Designing a nanobody against an acyl carrier protein

A lone tryptophan marks one edge of the site on this acyl carrier protein from Roseobacteraceae. The rest is mostly helical, a hydrophobic patch bordered by serines and acidic residues.

Target sequence: MMEKRVKEWMISYIASVLDCEAETIEADATFDILGLDSVEAVIMAGLMEEEFRVAIDPLELYENPSIAAFAAHFVKQHAQTGSEAGTPA

Starting nanobody: QVQLQESGGGLVQPGGSLRLSCAASGSDSDISLMGWYRQAPGKQRELVAAIFSSGRTVYADSVKGRFTISRDNAKNTVYLQMNSLKPEDTAVYYCTAIVSGTPIAYWGQGTQVTVSS

Backbone model:
Amino acid sequence: MMEKRVKEWMISYIASVLDCEAETIEADATFDILGLDSVEAVIMAGLMEEEFRVAIDPLELYENPSIAAFAAHFVKQHAQTGSEAGTPA
Amino acid sequence: QVQLQESGGGLVQPGGSLRLSCAASGSDSDISLMGWYRQAPGKQRELVAAIFSSGRTVYADSVKGRFTISRDNAKNTVYLQMNSLKPEDTAVYYCTAIVSGTPIAYWGQGTQVTVSS
């Protein structure tokens, strides 16, 4: 389940950076309420680009400003599934 | 276990410069991100700058144009060149590293930077 993997990655990252326990991280709270400012969120996105090998526009974090919202968005926008017809390059 | 060792902090006059270094040791995996946070008395720890293994950099707005982050991937060492220092840059500066493949942040013990006339 890709969405769950993304959420767990983000929870682990945020808990590690903020030096708190993962079970205290509220997935529906906004990043700023969790204590992660916008520049730190951009860093998280960059790490996710490397981990998941996708390109992430920082605006995606602004528009989806919680772990739950961003993970759902991430799967819709960036995850690849199944076979594809008519691959260009 | 990754261990981080900062150096280069100290006392400097406003307008002066310092260069911080931080060497990472003990990692079996590549380090995907290295960076610097700082914490001034009575304030929350805040990002200063970060650099990915690719060389991509991110800076806090308050330091853009004055601070330059760089890294030597072969030595697992990150540097922070701090120019045009201001009293508000006074803080303990912490090195951090994120190991590739896991979202685990490691932290150094911190080095004091004091900007005062």

The structures and binding outcomes here are all computed estimates, and none has been measured. Numbering runs sequentially along each chain, without an antibody scheme. Each variant is made from the best design so far, the incumbent, and compared with it.

Problem. The binder's F52, in CDR2, rests on target I43, G46 and L47. What does F to V at position 52 do?

Solution. The variant is expected to be a weaker binder. It has no reliable pose, but valine is probably too short to cover the surface that the ring covers.

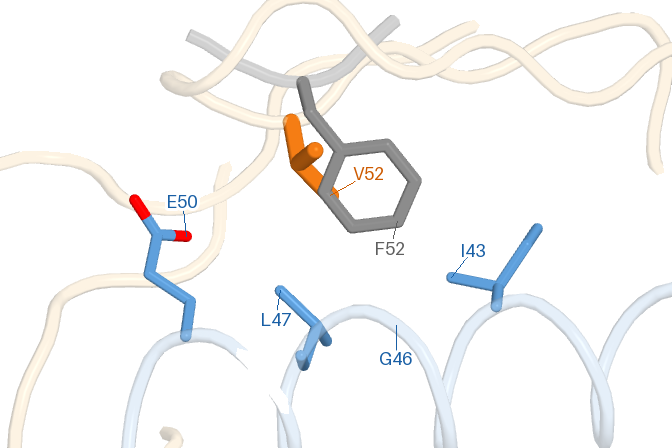
F to V at position 52 near target I43, G46, L47 and E50, with the old side chain gray, the new one orange and target residues blue. Dashes in these pictures mark polar contacts in a single prediction; the text goes by what most predictions agree on, which may be fewer bonds.

Problem. Binder V58 touches target I43, while I98, in CDR3, touches target Y13 and L47. What follows from V to R at position 58 with I to E at position 98?

Solution. Predicted affinity is much lower, and no dependable pose emerges. Both swaps bring charge to hydrophobic contacts, so either could be responsible.

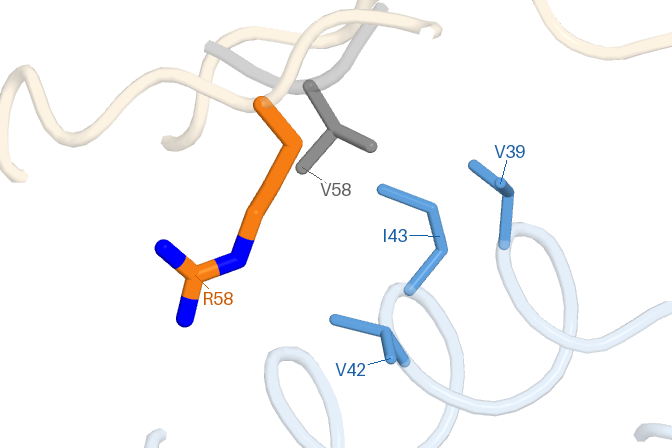
V to R at position 58, with target V39, V42 and I43.

Problem. In CDR1, L33 lies against target I43 and L47. How does L to F at position 33 fare?

Solution. The modelled interface deteriorates. The ring keeps the same partners and binder F52 gains contact with target E50, so the contacts alone do not explain the loss.

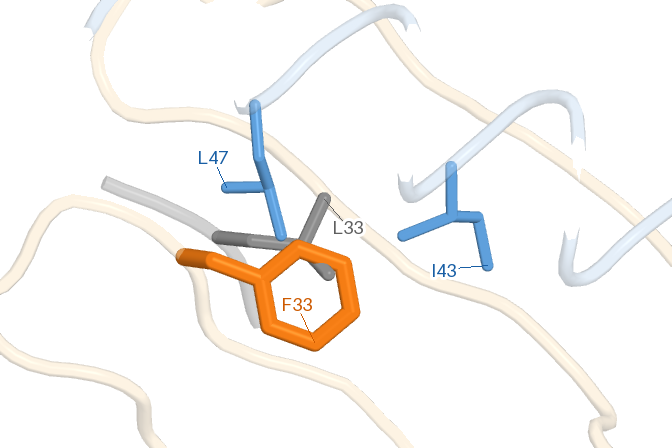
L to F at position 33, with target I43 and L47.

Problem. The CDR3 residue P103 nestles against target W9, S12 and Y13. What about P to F at position 103?

Solution. The swap is expected to hurt, and the binder cannot be placed with confidence. Proline restricts the backbone, so it may hold the loop in a shape that fits this helix.

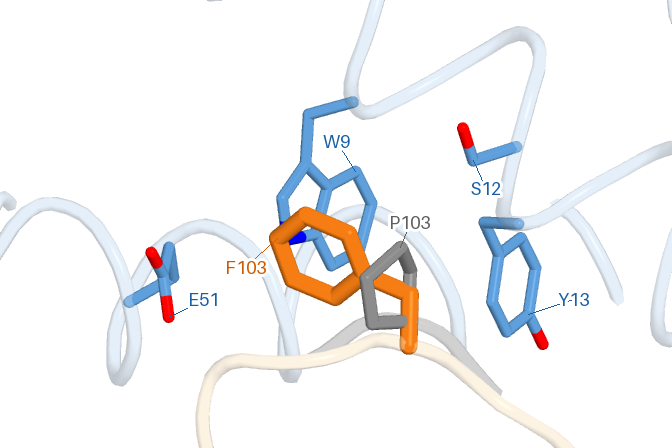
P to F at position 103, laid onto the incumbent's pose, with target W9, S12, Y13 and E51.

Problem. Binder F52 covers target I43, G46 and L47, and P103 meets W9, S12 and Y13. What happens with F to M at position 52 and P to L at position 103?

Solution. A much weaker binder is expected, with an uncertain pose. The swaps cannot be separated, but together they suggest that flexible hydrophobic chains are poor substitutes for these rings.

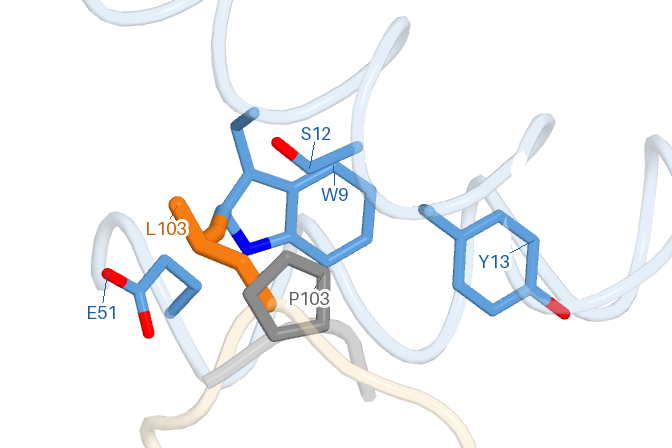
P to L at position 103, with target W9, S12, Y13 and E51.

Problem. Binder S29 has no steady partner, while A105 touches target S16 and hydrogen-bonds to it through the backbone. What comes of S to L at position 29 with A to K at position 105?

Solution. Predicted affinity is about the same, and the incumbent stays. L29 finds no lasting contact. K105 keeps the backbone bond and forms a salt bridge with target E40, perhaps offset by its lost packing against S16.

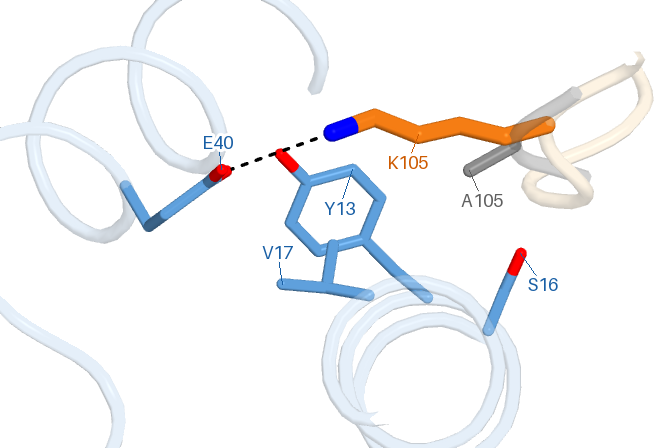
A to K at position 105, with target Y13, S16, V17 and E40.

Problem. Binder F52 spans target I43, G46 and L47. What is the effect of F to W at position 52?

Solution. Predicted affinity is lower. Tryptophan touches I43 and G46 but loses target L47, suggesting that the larger ring sits less well on this helix.

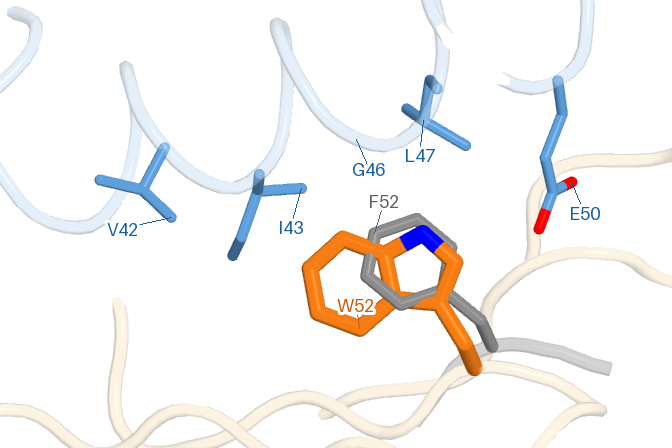
F to W at position 52, with target I43, G46 and L47.

Problem. Binder S53 only grazes target E50, and I98 contacts target Y13 and L47. What do S to G at position 53 and I to L at position 98 do together?

Solution. They are expected to hurt badly, and no trustworthy pose results. Glycine may loosen CDR2, or leucine's different branching may fit poorly.

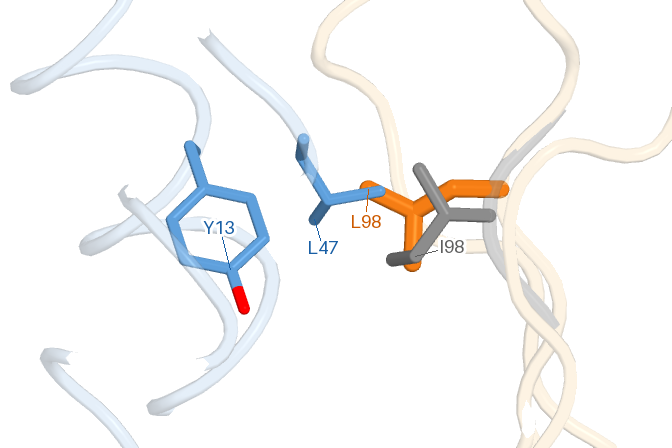
I to L at position 98, with target Y13 and L47.

Problem. Binder P103 sits against target W9, S12 and Y13. How does P to R at position 103 compare?

Solution. The variant is expected to be a weaker binder. Arginine keeps those partners, but binder L33 loses target L47 and A105 loses its backbone bond to S16. Replacing proline seems to disturb the fit beyond its own position.

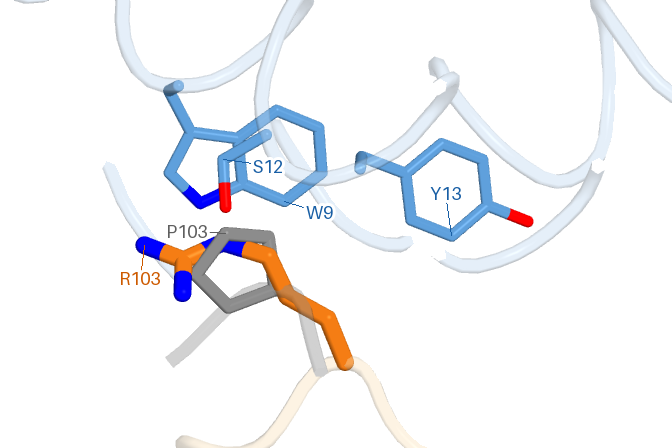
P to R at position 103, with target W9, S12 and Y13.

Problem. Binder S53 brushes target E50. What follows from S to E at position 53?

Solution. The modelled interface is essentially as good as before, and the incumbent stays. The glutamate makes no steady contact, so it may escape repulsion by facing solvent.

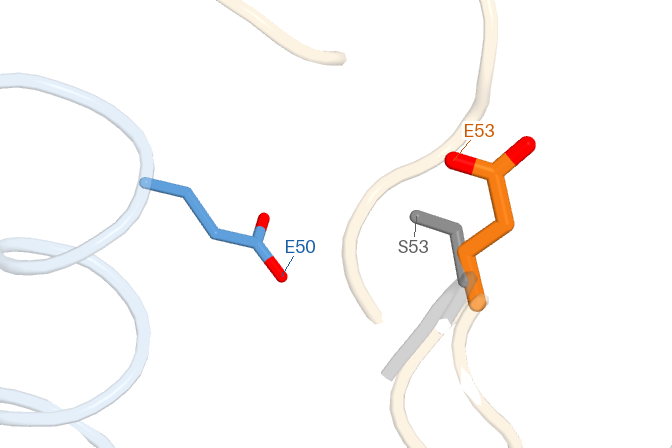
S to E at position 53, with target E50.

Problem. Binder I98 leans on target Y13 and L47. What does I to V at position 98 do?

Solution. The swap is expected to help, and this variant becomes the incumbent. Valine keeps target L47 and gives up Y13, which now forms a backbone-to-backbone hydrogen bond with binder P103. Removing one carbon probably lets CDR3 settle against the helix.

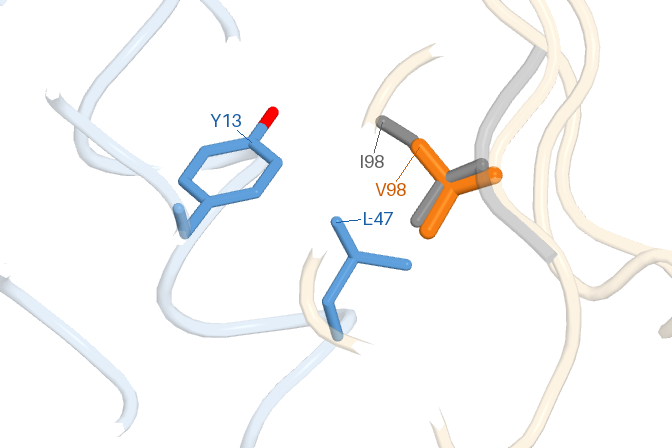
I to V at position 98, with target Y13 and L47.

Problem. Binder F52 still lies across target I43, G46 and L47. What about F to Y at position 52?

Solution. The modelled interface deteriorates. Tyrosine keeps G46 and L47 but trades packing against I43 for a hydrogen bond to its backbone. That bond may not repay the cost of taking a hydroxyl out of water.

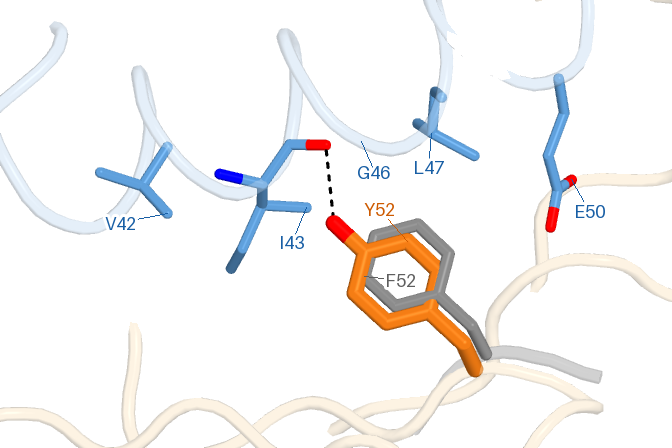
F to Y at position 52, with target I43, G46 and L47.

Problem. Neither S54 nor T57 in the binder's CDR2 has steady contact with the target. What comes of S to N at position 54 with T to A at position 57?

Solution. Predicted affinity is higher, and both swaps join V98 in the new incumbent. Neither new residue holds a contact, so the gain is unexplained and cannot be assigned to one swap.

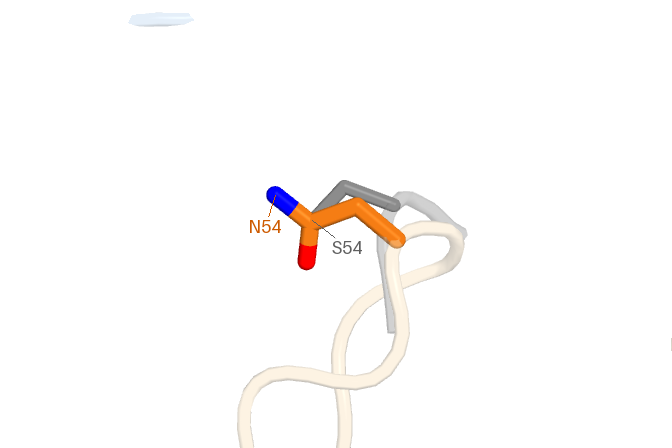
S to N at position 54, with no target residue close enough to be drawn.

Problem. In CDR1, S32 hydrogen-bonds to target E50. How does S to F at position 32 fare?

Solution. A much weaker binder is expected. The ring lies against target E50 and E51, and binder G101 gains a backbone bond to E51. However, binder Y37 loses its packing against E40, and W107 loses S16 and V17. The bulk probably tilts the nanobody, besides removing a suitable partner for an acid.

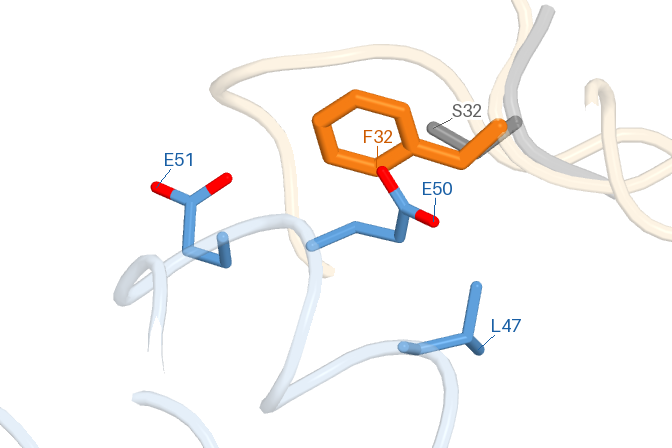
S to F at position 32, with target L47, E50 and E51.

Problem. Binder Y59 scarcely reaches target V39, while P103 touches W9, S12 and Y13 and bonds to the Y13 backbone. What happens with Y to M at position 59 and P to F at position 103?

Solution. The modelled interface deteriorates sharply. M59 has no steady partner, and F103 touches W9 and E51 but loses S12 and Y13. The proline swap is the likelier cause, having been unfavorable alone, though M59 may contribute.

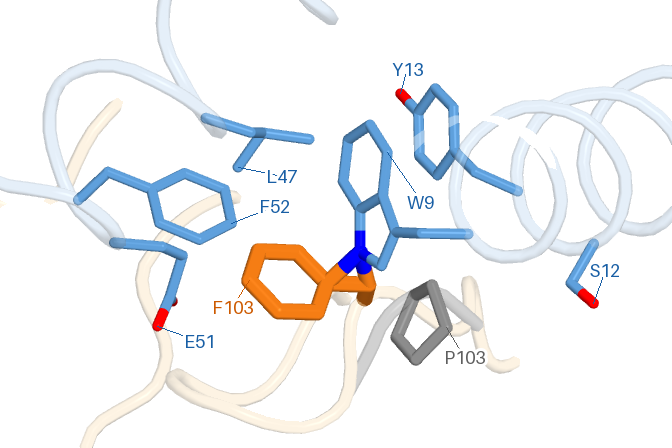
P to F at position 103, with target W9, S12, Y13 and E51.

Problem. In the incumbent, A105 offers only its backbone hydrogen bond to target S16. What does A to L at position 105 do?

Solution. The variant is expected to be a much stronger binder and becomes the incumbent. Leucine keeps the bond and presses against S16 and V17. Elsewhere, binder R45 gains a salt bridge with target D19, S100 a hydrogen bond to E50, and P103 a backbone bond to S12. Nonpolar bulk beside V17 probably seats the whole loop better.

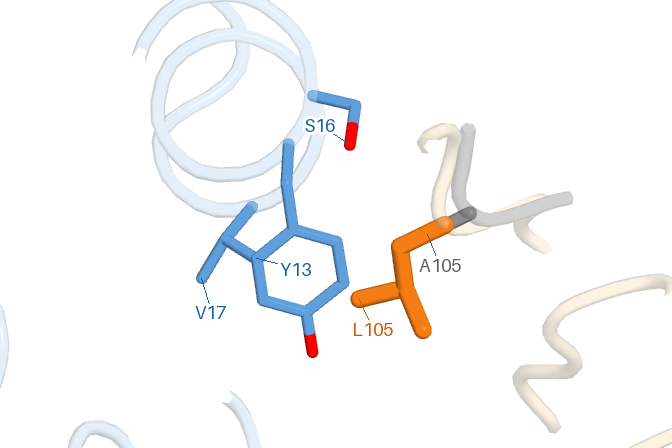
A to L at position 105, with target Y13, S16 and V17.

Problem. Binder P103 now touches target W9 and S12, with backbone bonds to S12 and Y13. What follows from P to M at position 103?

Solution. Predicted affinity is much lower. Methionine retains W9 and the Y13 bond but loses S12, and binder S100 loses E50. Again, proline appears to organize the loop.

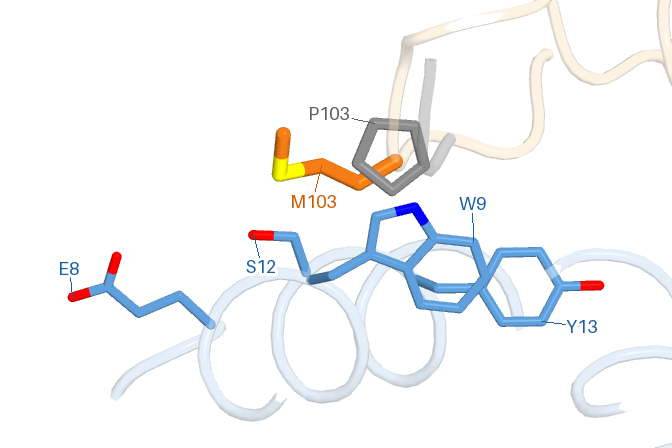
P to M at position 103, with target W9, S12 and Y13.

Problem. Binder R56 forms a salt bridge with target E49, and A57 has no steady partner. What about R to W at position 56 with A to T at position 57?

Solution. Predicted affinity is roughly unchanged, so the incumbent stays. Neither new residue makes a lasting contact. The salt bridge seems dispensable, although the swaps could offset each other.

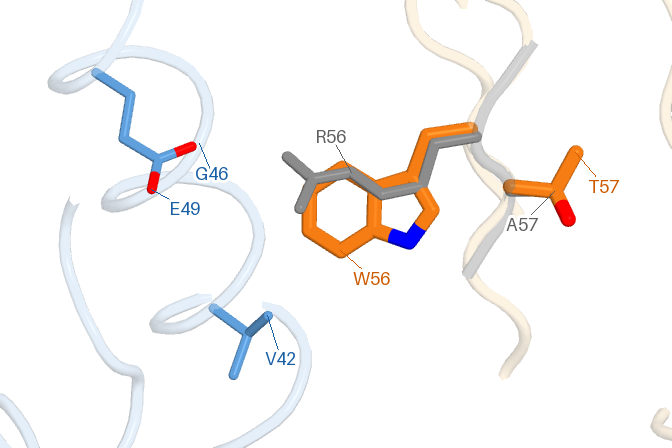
R to W at position 56 and A to T at position 57, with target V42, G46 and E49.

Problem. Binder V98 touches target L47. With L105 in place, what does V to I at position 98 do?

Solution. The swap is expected to hurt badly. Isoleucine regains target Y13, but binder P103 loses its backbone bonds to S12 and Y13, and W107 its bond to the S16 backbone. The extra carbon likely props CDR3 away from the helix.

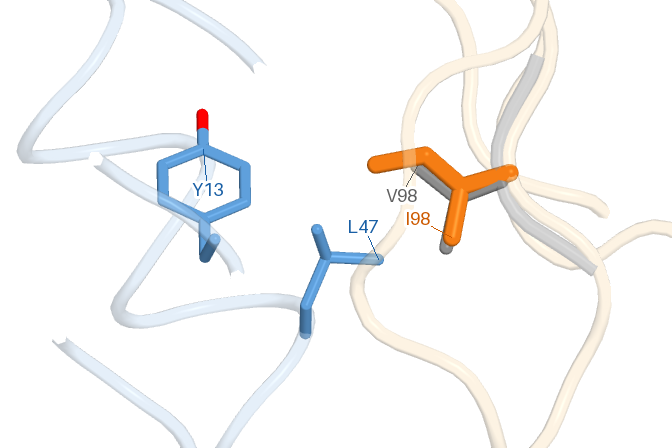
V to I at position 98, with target Y13 and L47.

The best design carries S to N at position 54, T to A at position 57, I to V at position 98 and A to L at position 105. It has a confidently modelled interface and is expected to be a much stronger binder than the start.

Final nanobody: QVQLQESGGGLVQPGGSLRLSCAASGSDSDISLMGWYRQAPGKQRELVAAIFSNGRAVYADSVKGRFTISRDNAKNTVYLQMNSLKPEDTAVYYCTAVVSGTPILYWGQGTQVTVSS

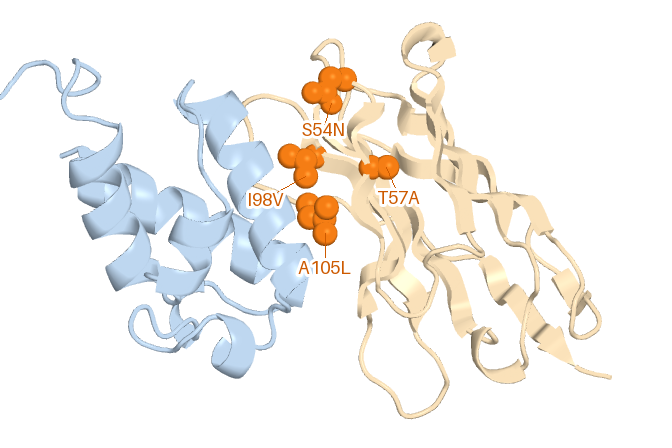
The final complex, with the target pale blue, the binder pale orange and the side chains that differ from the start as orange spheres.

What does this target want? The predictions favor closely fitted nonpolar side chains over target I43, G46 and L47: leucine at binder position 33, phenylalanine at 52 and the compact valine at 98, supported by binder L47 and V58. Along the target helix from W9 to V17, they favor proline at 103 and leucine at 105, with CDR3 close enough to make backbone hydrogen bonds.

Around this core, binder S32 and S100 hydrogen-bond to target E50, Y37 to E40 and W107 to the S16 backbone, while R45 pairs with D19. The salt bridges from binder positions 56 and 105 show no clear predicted benefit. The predictions argue against extra bulk at 32, 33 or 98, against replacing F52 or P103, and, less certainly, against charge on the hydrophobic patch.